Engineer: The target is the ribosomal processing cysteine protease Prp from Bacillota: MITITIYKTKEQINGFIVEGHSGYAEEGSDIVCASVSILSYTALNAMNLVAGVSPEFISYEVDEETGFMNMRTLKVNDKTDVIYRNFMVGIELLLEDYSDYITLKFEEV

The starting nanobody, numbered sequentially along its chain, is: QLQLVESGGGLVQAGGSMRLSCAASRNIKYQIVGWHRQAPGKQRELVAKIYDEDIDYADSVKGRFTISRDNTKNTVYLQMNSLKVEDTAVYYCAAAFEYTGKTYWGQGTQVTVSS

Structure prediction before any mutation:
């Protein structure tokens, strides 16, 4: 089970935690884990590379052995919002077919 | 593909009650789920929706209709009380994702309120 916790203030997302293992298949063949990983790493990298957010406003912690990522965008704007909304589109596409392997939560901060 | 099947419609006298059910073919926990209705010659309108703990009703049904769901049964309910002739319509169940907007519809169930 992969747990994805989305952090937001009112209606703007400012971060997420991804943790756990899907249990869909063995490591190296788990398309659910691979799909969540590429979505999360794309969102993390896009904050600087696409949205132009300075690195000092991007806080993250990663543990590749456990599949853990905690990331926060300390300053949000329209560009970061587009990146987070695109991440959510990807997660919803996964939930269409793999909702038994993913838990989605929302927390207001 | 997600399949939605409505049931519980039929003929009822004004002032009566009726309960509609919508059975989903799989988990709809993370979708916006709701009921719409379409009266003859009118556009389809939202009746009620539920997303997580948030519930919204059309003004015309507030206080008379109650939406609820049972995630263990993948089922959504519409309890309709104090029915009026103007509640006569085909009632549709819908489930939608917030960010993609992808929406799945049932085939509808007829509710007819006679005076």
């Amino acid at each position: 089970m992969i747990t994805i916790t989305i952090y937001k203030t009112k209606e703007q997302i400012n971060g997420f935690i991804v943790e756990g293992h899907s249990g869909y298949a063995e490591e190296g063949s788990d398309i659910v884990c691979a799909s969540v990983s590429i979505l999360s790493y794309t969102a993390l990298n896009a904050m600087n590379l696409v949205a132009g957010v300075s690195p000092e406003f991007i806080s993250y912690e990663v543990d590749e052995e456990t599949g853990f990522m905690n990331m926060r965008t300390l300053k949000v704007n329209d560009k970061t919002d587009v990146i987070y909304r695109n991440f959510m589109v990807g997660i919803e596409l996964l939930l269409e077919d793999y909702s038994d392997y993913i838990t989605l939560k929302f927390e207001e901060v | 593909q997600l399949q939605l099947v409505e049931s519980g419609g039929g003929l009822v006298q004004a002032g009566g009650s009726m309960r509609l059910s919508c059975a989903a073919s799989r988990n709809i926990k993370y979708q916006i789920v709701g009921w719409h209705r379409q009266a003859p010659g009118k556009q389809r309108e939202l009746v009620a929706k539920i997303y997580d703990e948030d519930i919204d009703y059309a003004d015309s049904v507030k206080g008379r209709f109650t939406i609820s769901r049972d995630n263990t049964k993948n089922t959504v309910y519409l309890q309709m009380n104090s029915l009026k002739v103007e509640d006569t319509a085909v009632y549709y169940c819908a489930a939608a994702f917030e960010y993609t907007g992808k929406t799945y519809w049932g085939q509808g169930t007829q509710v007819t309120v006679s005076s």

Analyst: All structures and binding effects here are model predictions, so experiments might show something different.

Engineer: In which direction does Y30I, in the binder's CDR1, shift affinity?

Analyst: Neither; predicted affinity is about unchanged, so Y30 stays. Tyrosine lies against the target's L95, T103 and L104, while isoleucine meets L104 and F106. Other contacts rearrange too, but one hydrophobic fit seems to substitute for another.

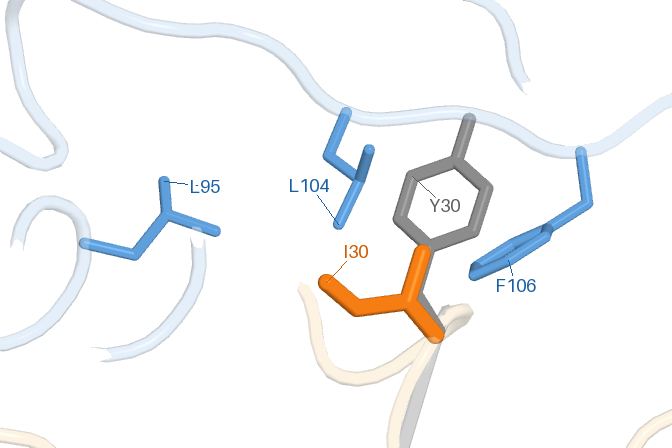
Y30I is shown with the old side chain in gray, the new one in orange, and target L95, L104 and F106 in blue. In every panel, a dashed line is a polar contact in that particular model; the text goes by what most predictions agree on, which may be fewer bonds.

Engineer: Does the Y104L variant, in CDR3, bind more tightly or more loosely than the working design?

Analyst: More loosely, by prediction. The binder's Y104 only grazes the target's E96, and the variant has no reliable bound structure. So faint a contact doesn't explain the loss.

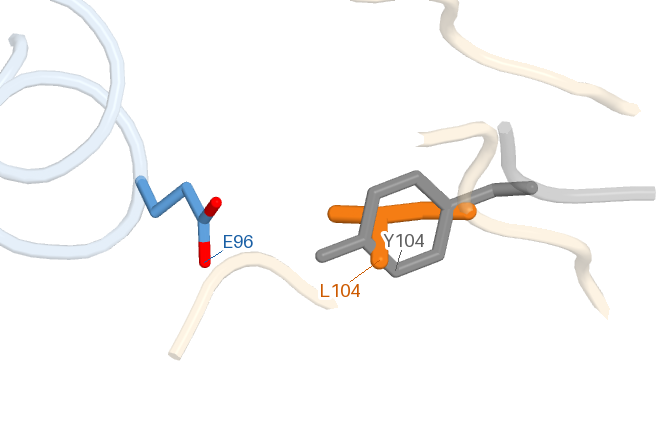
Y104L is shown beside target E96.

Engineer: What does T100P do to complex formation?

Analyst: It is predicted to be strongly disfavoured. The binder's T100 rests on the target's V89 and hydrogen-bonds through its backbone to E92. Proline has no amide hydrogen to donate and restricts the loop, which may be why no clear binding mode emerges.

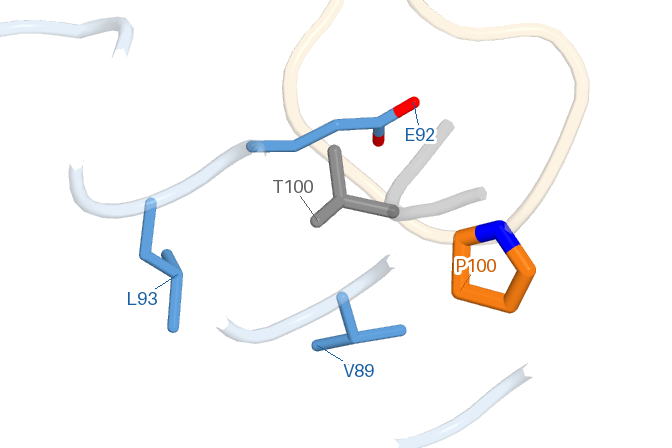
T100P is overlaid on the earlier pose near target V89, E92 and L93.

Engineer: How would binding shift with Y30I and Y99K together?

Analyst: It is expected to weaken greatly. The binder's Y99 spreads over R85, M88, V89 and E92 on a target helix, whereas the variant cannot be placed reliably. Since Y30I alone is neutral, suspicion falls on trading that broad ring for a thin, charged lysine.

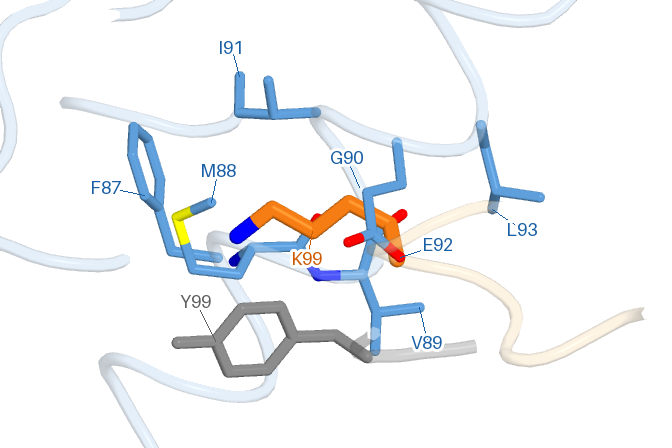
Y99K is overlaid on the earlier pose near target M88, V89 and E92.

Engineer: Which way does affinity move with Y51W and Y99K?

Analyst: Steeply downward in the prediction. The binder's Y51, in CDR2, only brushes the target's F106, and the new contacts are uncertain. Losing the Y99 ring from the binder is again a plausible cause, though Y51W may contribute.

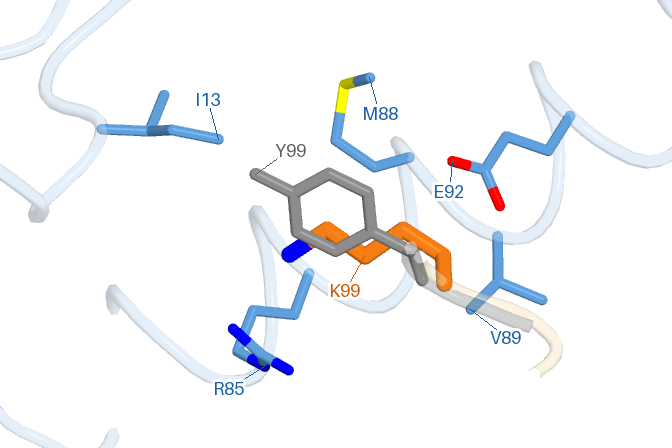
Y99K is overlaid on the earlier pose near target R85, M88, V89 and E92.

Engineer: Is binding tighter or looser with R26K?

Analyst: Neither; it is predicted to bind about as well, and R26 stays. Arginine's hydrogen bond to the backbone of target E96 gives way to a lysine salt bridge with target D97. Either positive side chain appears to suit this acidic spot.

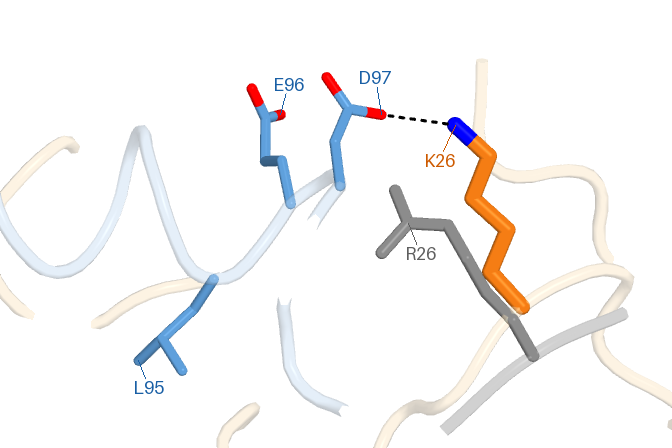
R26K is shown with target L95, E96 and D97.

Engineer: How does complex formation respond to R26N with F97K?

Analyst: It is predicted to be heavily disfavoured. The binder gives up the arginine that reaches target E96 and the CDR3 ring that covers target E92, L95 and E96. No dependable pose remains, and the two effects cannot be separated.

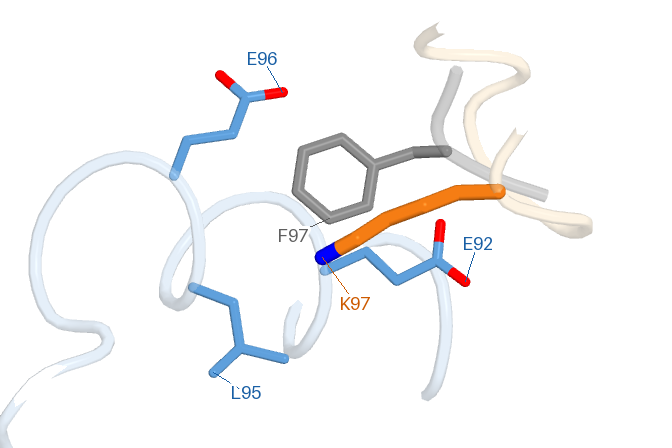
F97K is shown with target E92, L95 and E96.

Engineer: What happens to binding if the binder takes on F97G and T100L?

Analyst: Modelled binding weakens sharply. Glycine removes the ring from the target helix and may loosen the loop, while leucine adds bulk where threonine meets target V89. Either could matter, and there is no trustworthy structure to decide between them.

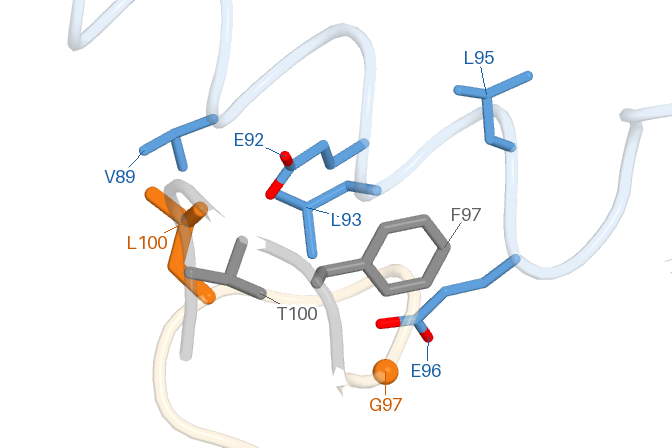
F97G and T100L are overlaid on the earlier pose near target V89, E92, L93, L95 and E96.

Engineer: In which direction does F97W take affinity?

Analyst: Upward, by prediction, and this variant becomes the working design. Tryptophan keeps phenylalanine's contacts with the target's E92, L95 and E96 and adds a hydrogen bond to E96. The larger ring and its NH donor seem to outweigh the loss of the salt bridge between binder K102 and target E96.

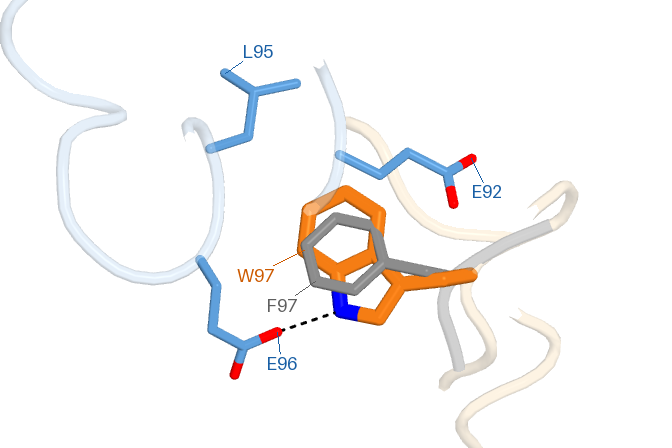
F97W is shown with target E92, L95 and E96.

Engineer: Does a variant with Y30I and W97H hold the target more tightly or more loosely?

Analyst: Far more loosely, the model predicts. In the working design, Y30 touches the target's L95 and L104 and hydrogen-bonds to the L104 backbone, while the binder's W97 covers the helix. The variant's placement is uncertain. Histidine's smaller, more polar ring is the likelier cause, although Y30I's neutral result comes from a different background.

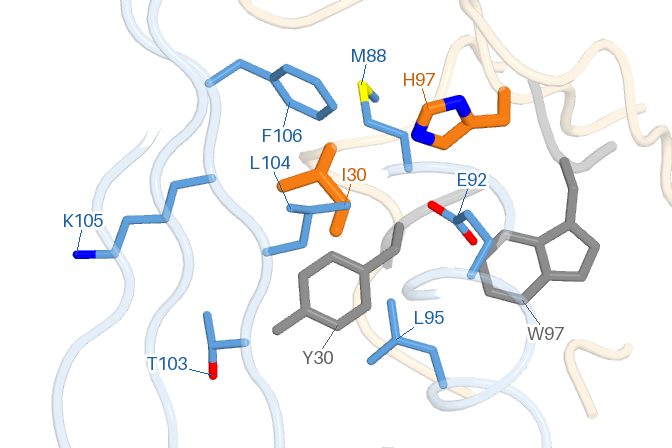
Y30I and W97H are shown with target E92, L95, T103, L104 and F106.

Engineer: What is the effect of Q31L with D52F on complex formation?

Analyst: It is predicted to be favoured, and both replacements enter the working design. Binder position 31 has no lasting target contact before or after. At 52, an aspartate with no steady partner becomes a phenylalanine lying against the target's F106. That aromatic contact plausibly helps, but an indirect contribution from Q31L remains possible.

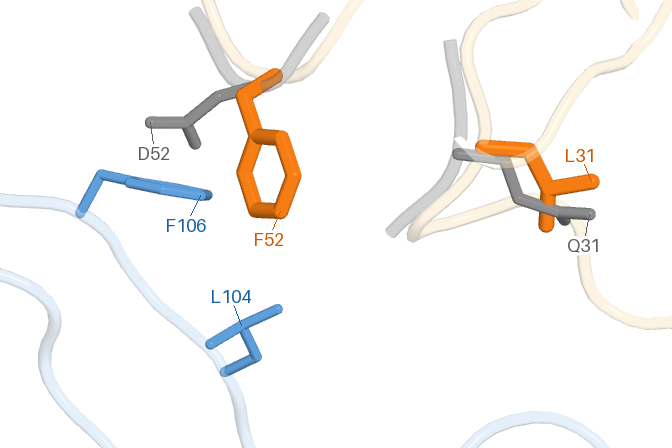
Q31L and D52F are shown with target L104 and F106.

Engineer: How would binding shift with W97K?

Analyst: It is expected to weaken greatly. Lysine forms a salt bridge with the target's E96 but gives up tryptophan's packing across E92, L95 and E96. Even with new hydrogen bonds elsewhere, pairing charges apparently cannot replace a ring covering the leucine and the carbon stems of the glutamates.

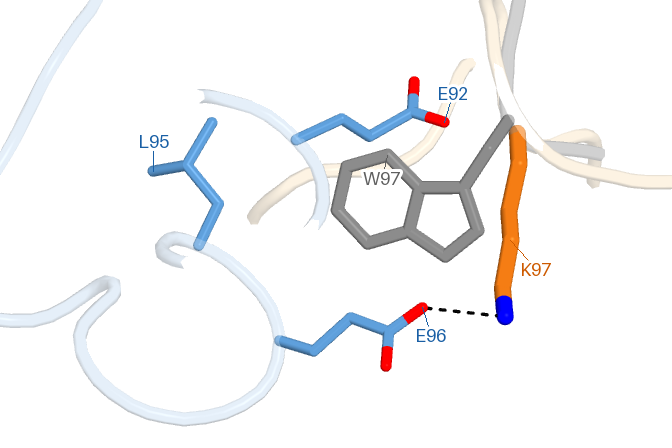
W97K is shown with target E92, L95 and E96.

Engineer: Which way does E98Q move affinity?

Analyst: Downward; computed affinity drops a long way. The binder's E98 hydrogen-bonds to the target's E92 through its backbone, which glutamine could also do, yet the variant finds no convincing pose. The contacts don't explain this result.

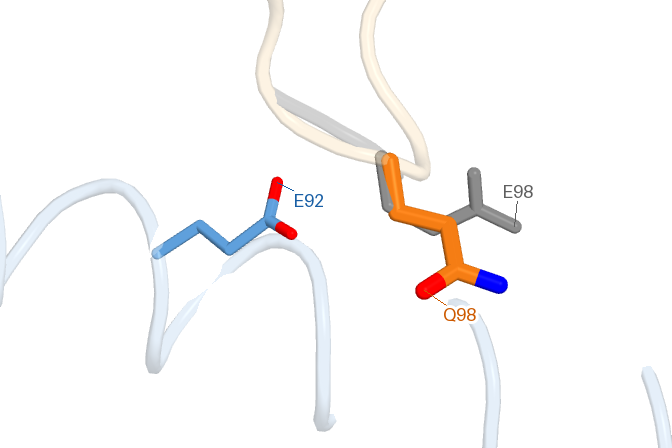
E98Q is overlaid on the earlier pose near target E92.

Engineer: Is the variant with F52Y and E98K a tighter or looser binder?

Analyst: Tighter, by prediction, so both are carried forward. The binder's Y52 keeps the contact with target F106, adds one with L104, and hydrogen-bonds to that strand residue's backbone. The binder's K98 retains the backbone bond to target E92 and gains a salt bridge with E11, although binder D54 now sits close to that same negative charge. Both replacements look useful, but their shares are unknown.

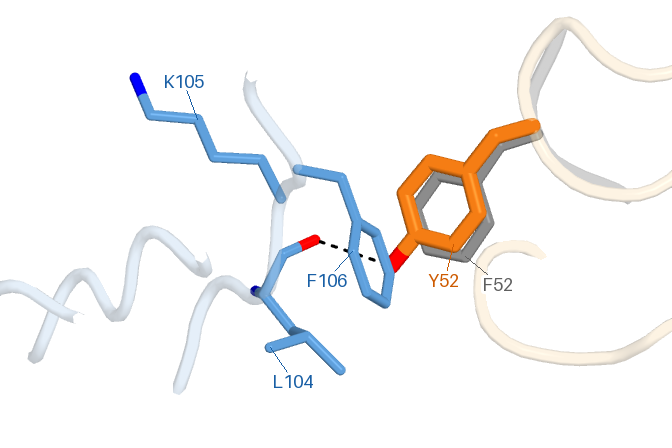
F52Y is shown with target L104, K105 and F106.

Engineer: What does Y52H do to complex formation?

Analyst: It is predicted to be strongly disfavoured. Histidine still touches the target's F106 but loses both the packing and the hydrogen bond at L104, perhaps because it is shorter. The binder's Y30 also lets go of target I102 and T103, suggesting that the two tyrosines support each other along this strand.

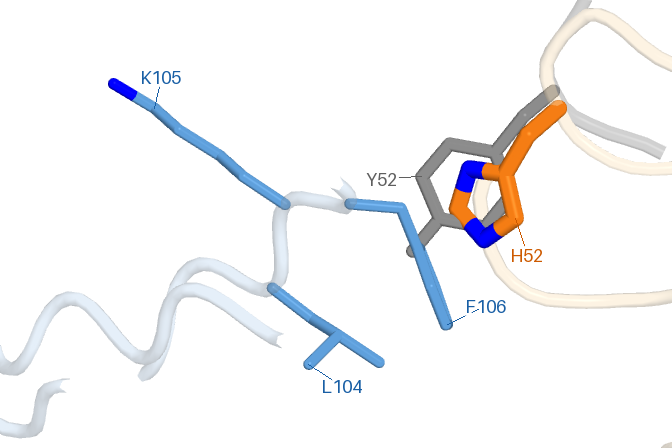
Y52H is shown with target L104, K105 and F106.

Engineer: How would binding change with W97R and K102I?

Analyst: It would weaken a great deal, the model suggests. Arginine lies against the target's E96 and forms a salt bridge with it, but loses tryptophan's contacts with E92 and L95. K102I removes only a glancing touch on target E96. The resemblance to W97K points toward the missing ring.

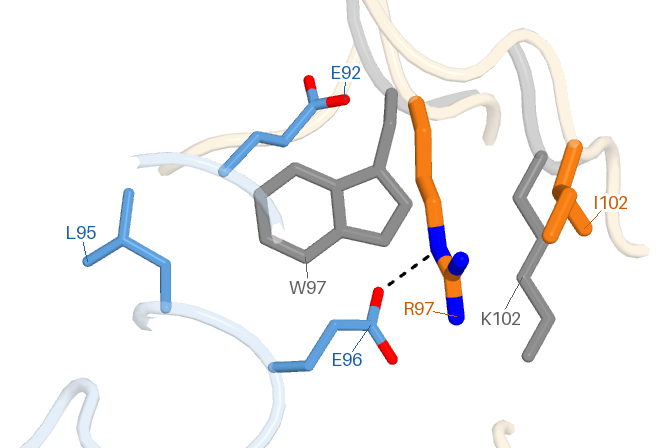
W97R and K102I are shown with target E92, L95 and E96.

Engineer: Where does affinity go with Y52F and K98Y?

Analyst: Sharply down in the prediction. Phenylalanine lacks a hydroxyl for the backbone of target L104, and tyrosine lacks a charge for target E11, though the variant's actual contacts are unresolved. An earlier working design accommodates F52, so K98Y or the combination may be responsible.

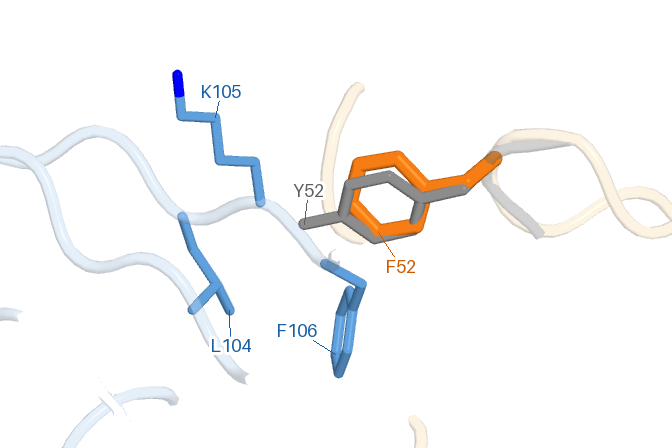
Y52F is overlaid on the earlier pose near target L104, K105 and F106.

Engineer: Do Y52V and Y99K make binding tighter or looser?

Analyst: Much looser, as modelled. The binder loses one ring from the target's strand at L104 and F106 and another from its helix at R85 to E92. No reliable pose results, possibly because valine and lysine cannot cover those surfaces.

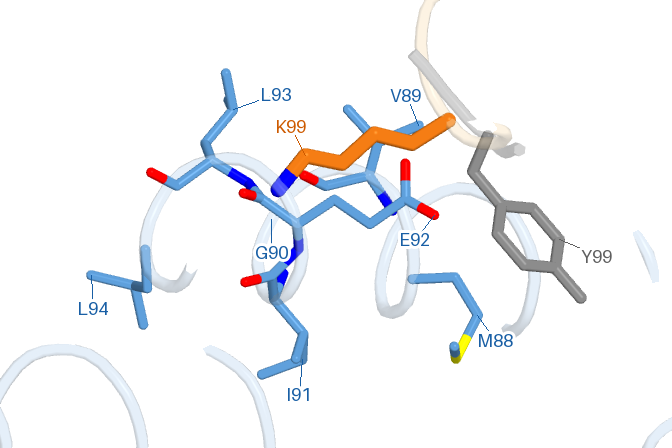
Y99K is overlaid on the earlier pose near target M88, V89 and E92.

Engineer: Which design ranks highest overall?

Analyst: The one carrying Q31L, D52Y, F97W and E98K, which is predicted to bind far better than the start and has a confidently modelled interface: QLQLVESGGGLVQAGGSMRLSCAASRNIKYLIVGWHRQAPGKQRELVAKIYYEDIDYADSVKGRFTISRDNTKNTVYLQMNSLKVEDTAVYYCAAAWKYTGKTYWGQGTQVTVSS

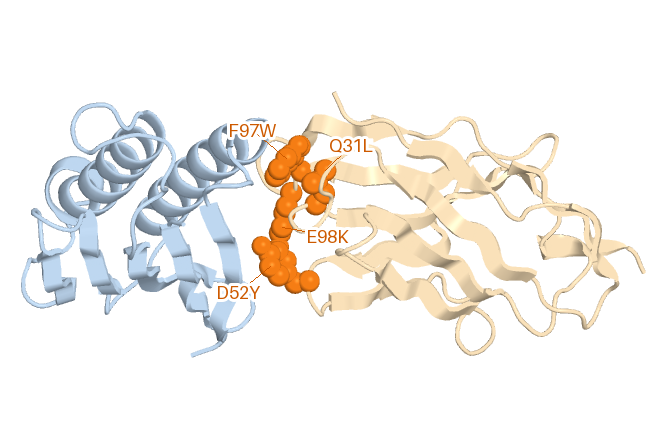
The whole final complex is shown with the target in pale blue, the binder in pale orange, and side chains that differ from the start as orange spheres.

Engineer: What does this target want from a binder?

Analyst: The predictions favour aromatic cover on two surfaces. On the target's helix, the binder's W97 lies over E92, L95 and E96, and its Y99 over R85, M88, V89 and E92. On the target's strand from I102 to F106, the binder's Y30, Y51 and Y52 supply the packing, with Y30 and Y52 also hydrogen-bonding to the backbone.

Polar contacts complete the fit. The backbone of binder residues 98 to 100 bonds to target E92, and a lysine at 98 pairs with target E11. There is some latitude in CDR1, where lysine at 26 or isoleucine at 30 is tolerated in the starting design.

The predictions argue against proline at binder position 100, histidine at 52, glutamine at 98 and leucine at 104. They also disfavour every variant that trades the ring at 97 or 99 for a positive side chain, although the evidence at 99 comes only from paired replacements. Acidic as this stretch of helix is, they favour broad rings on it over added charge.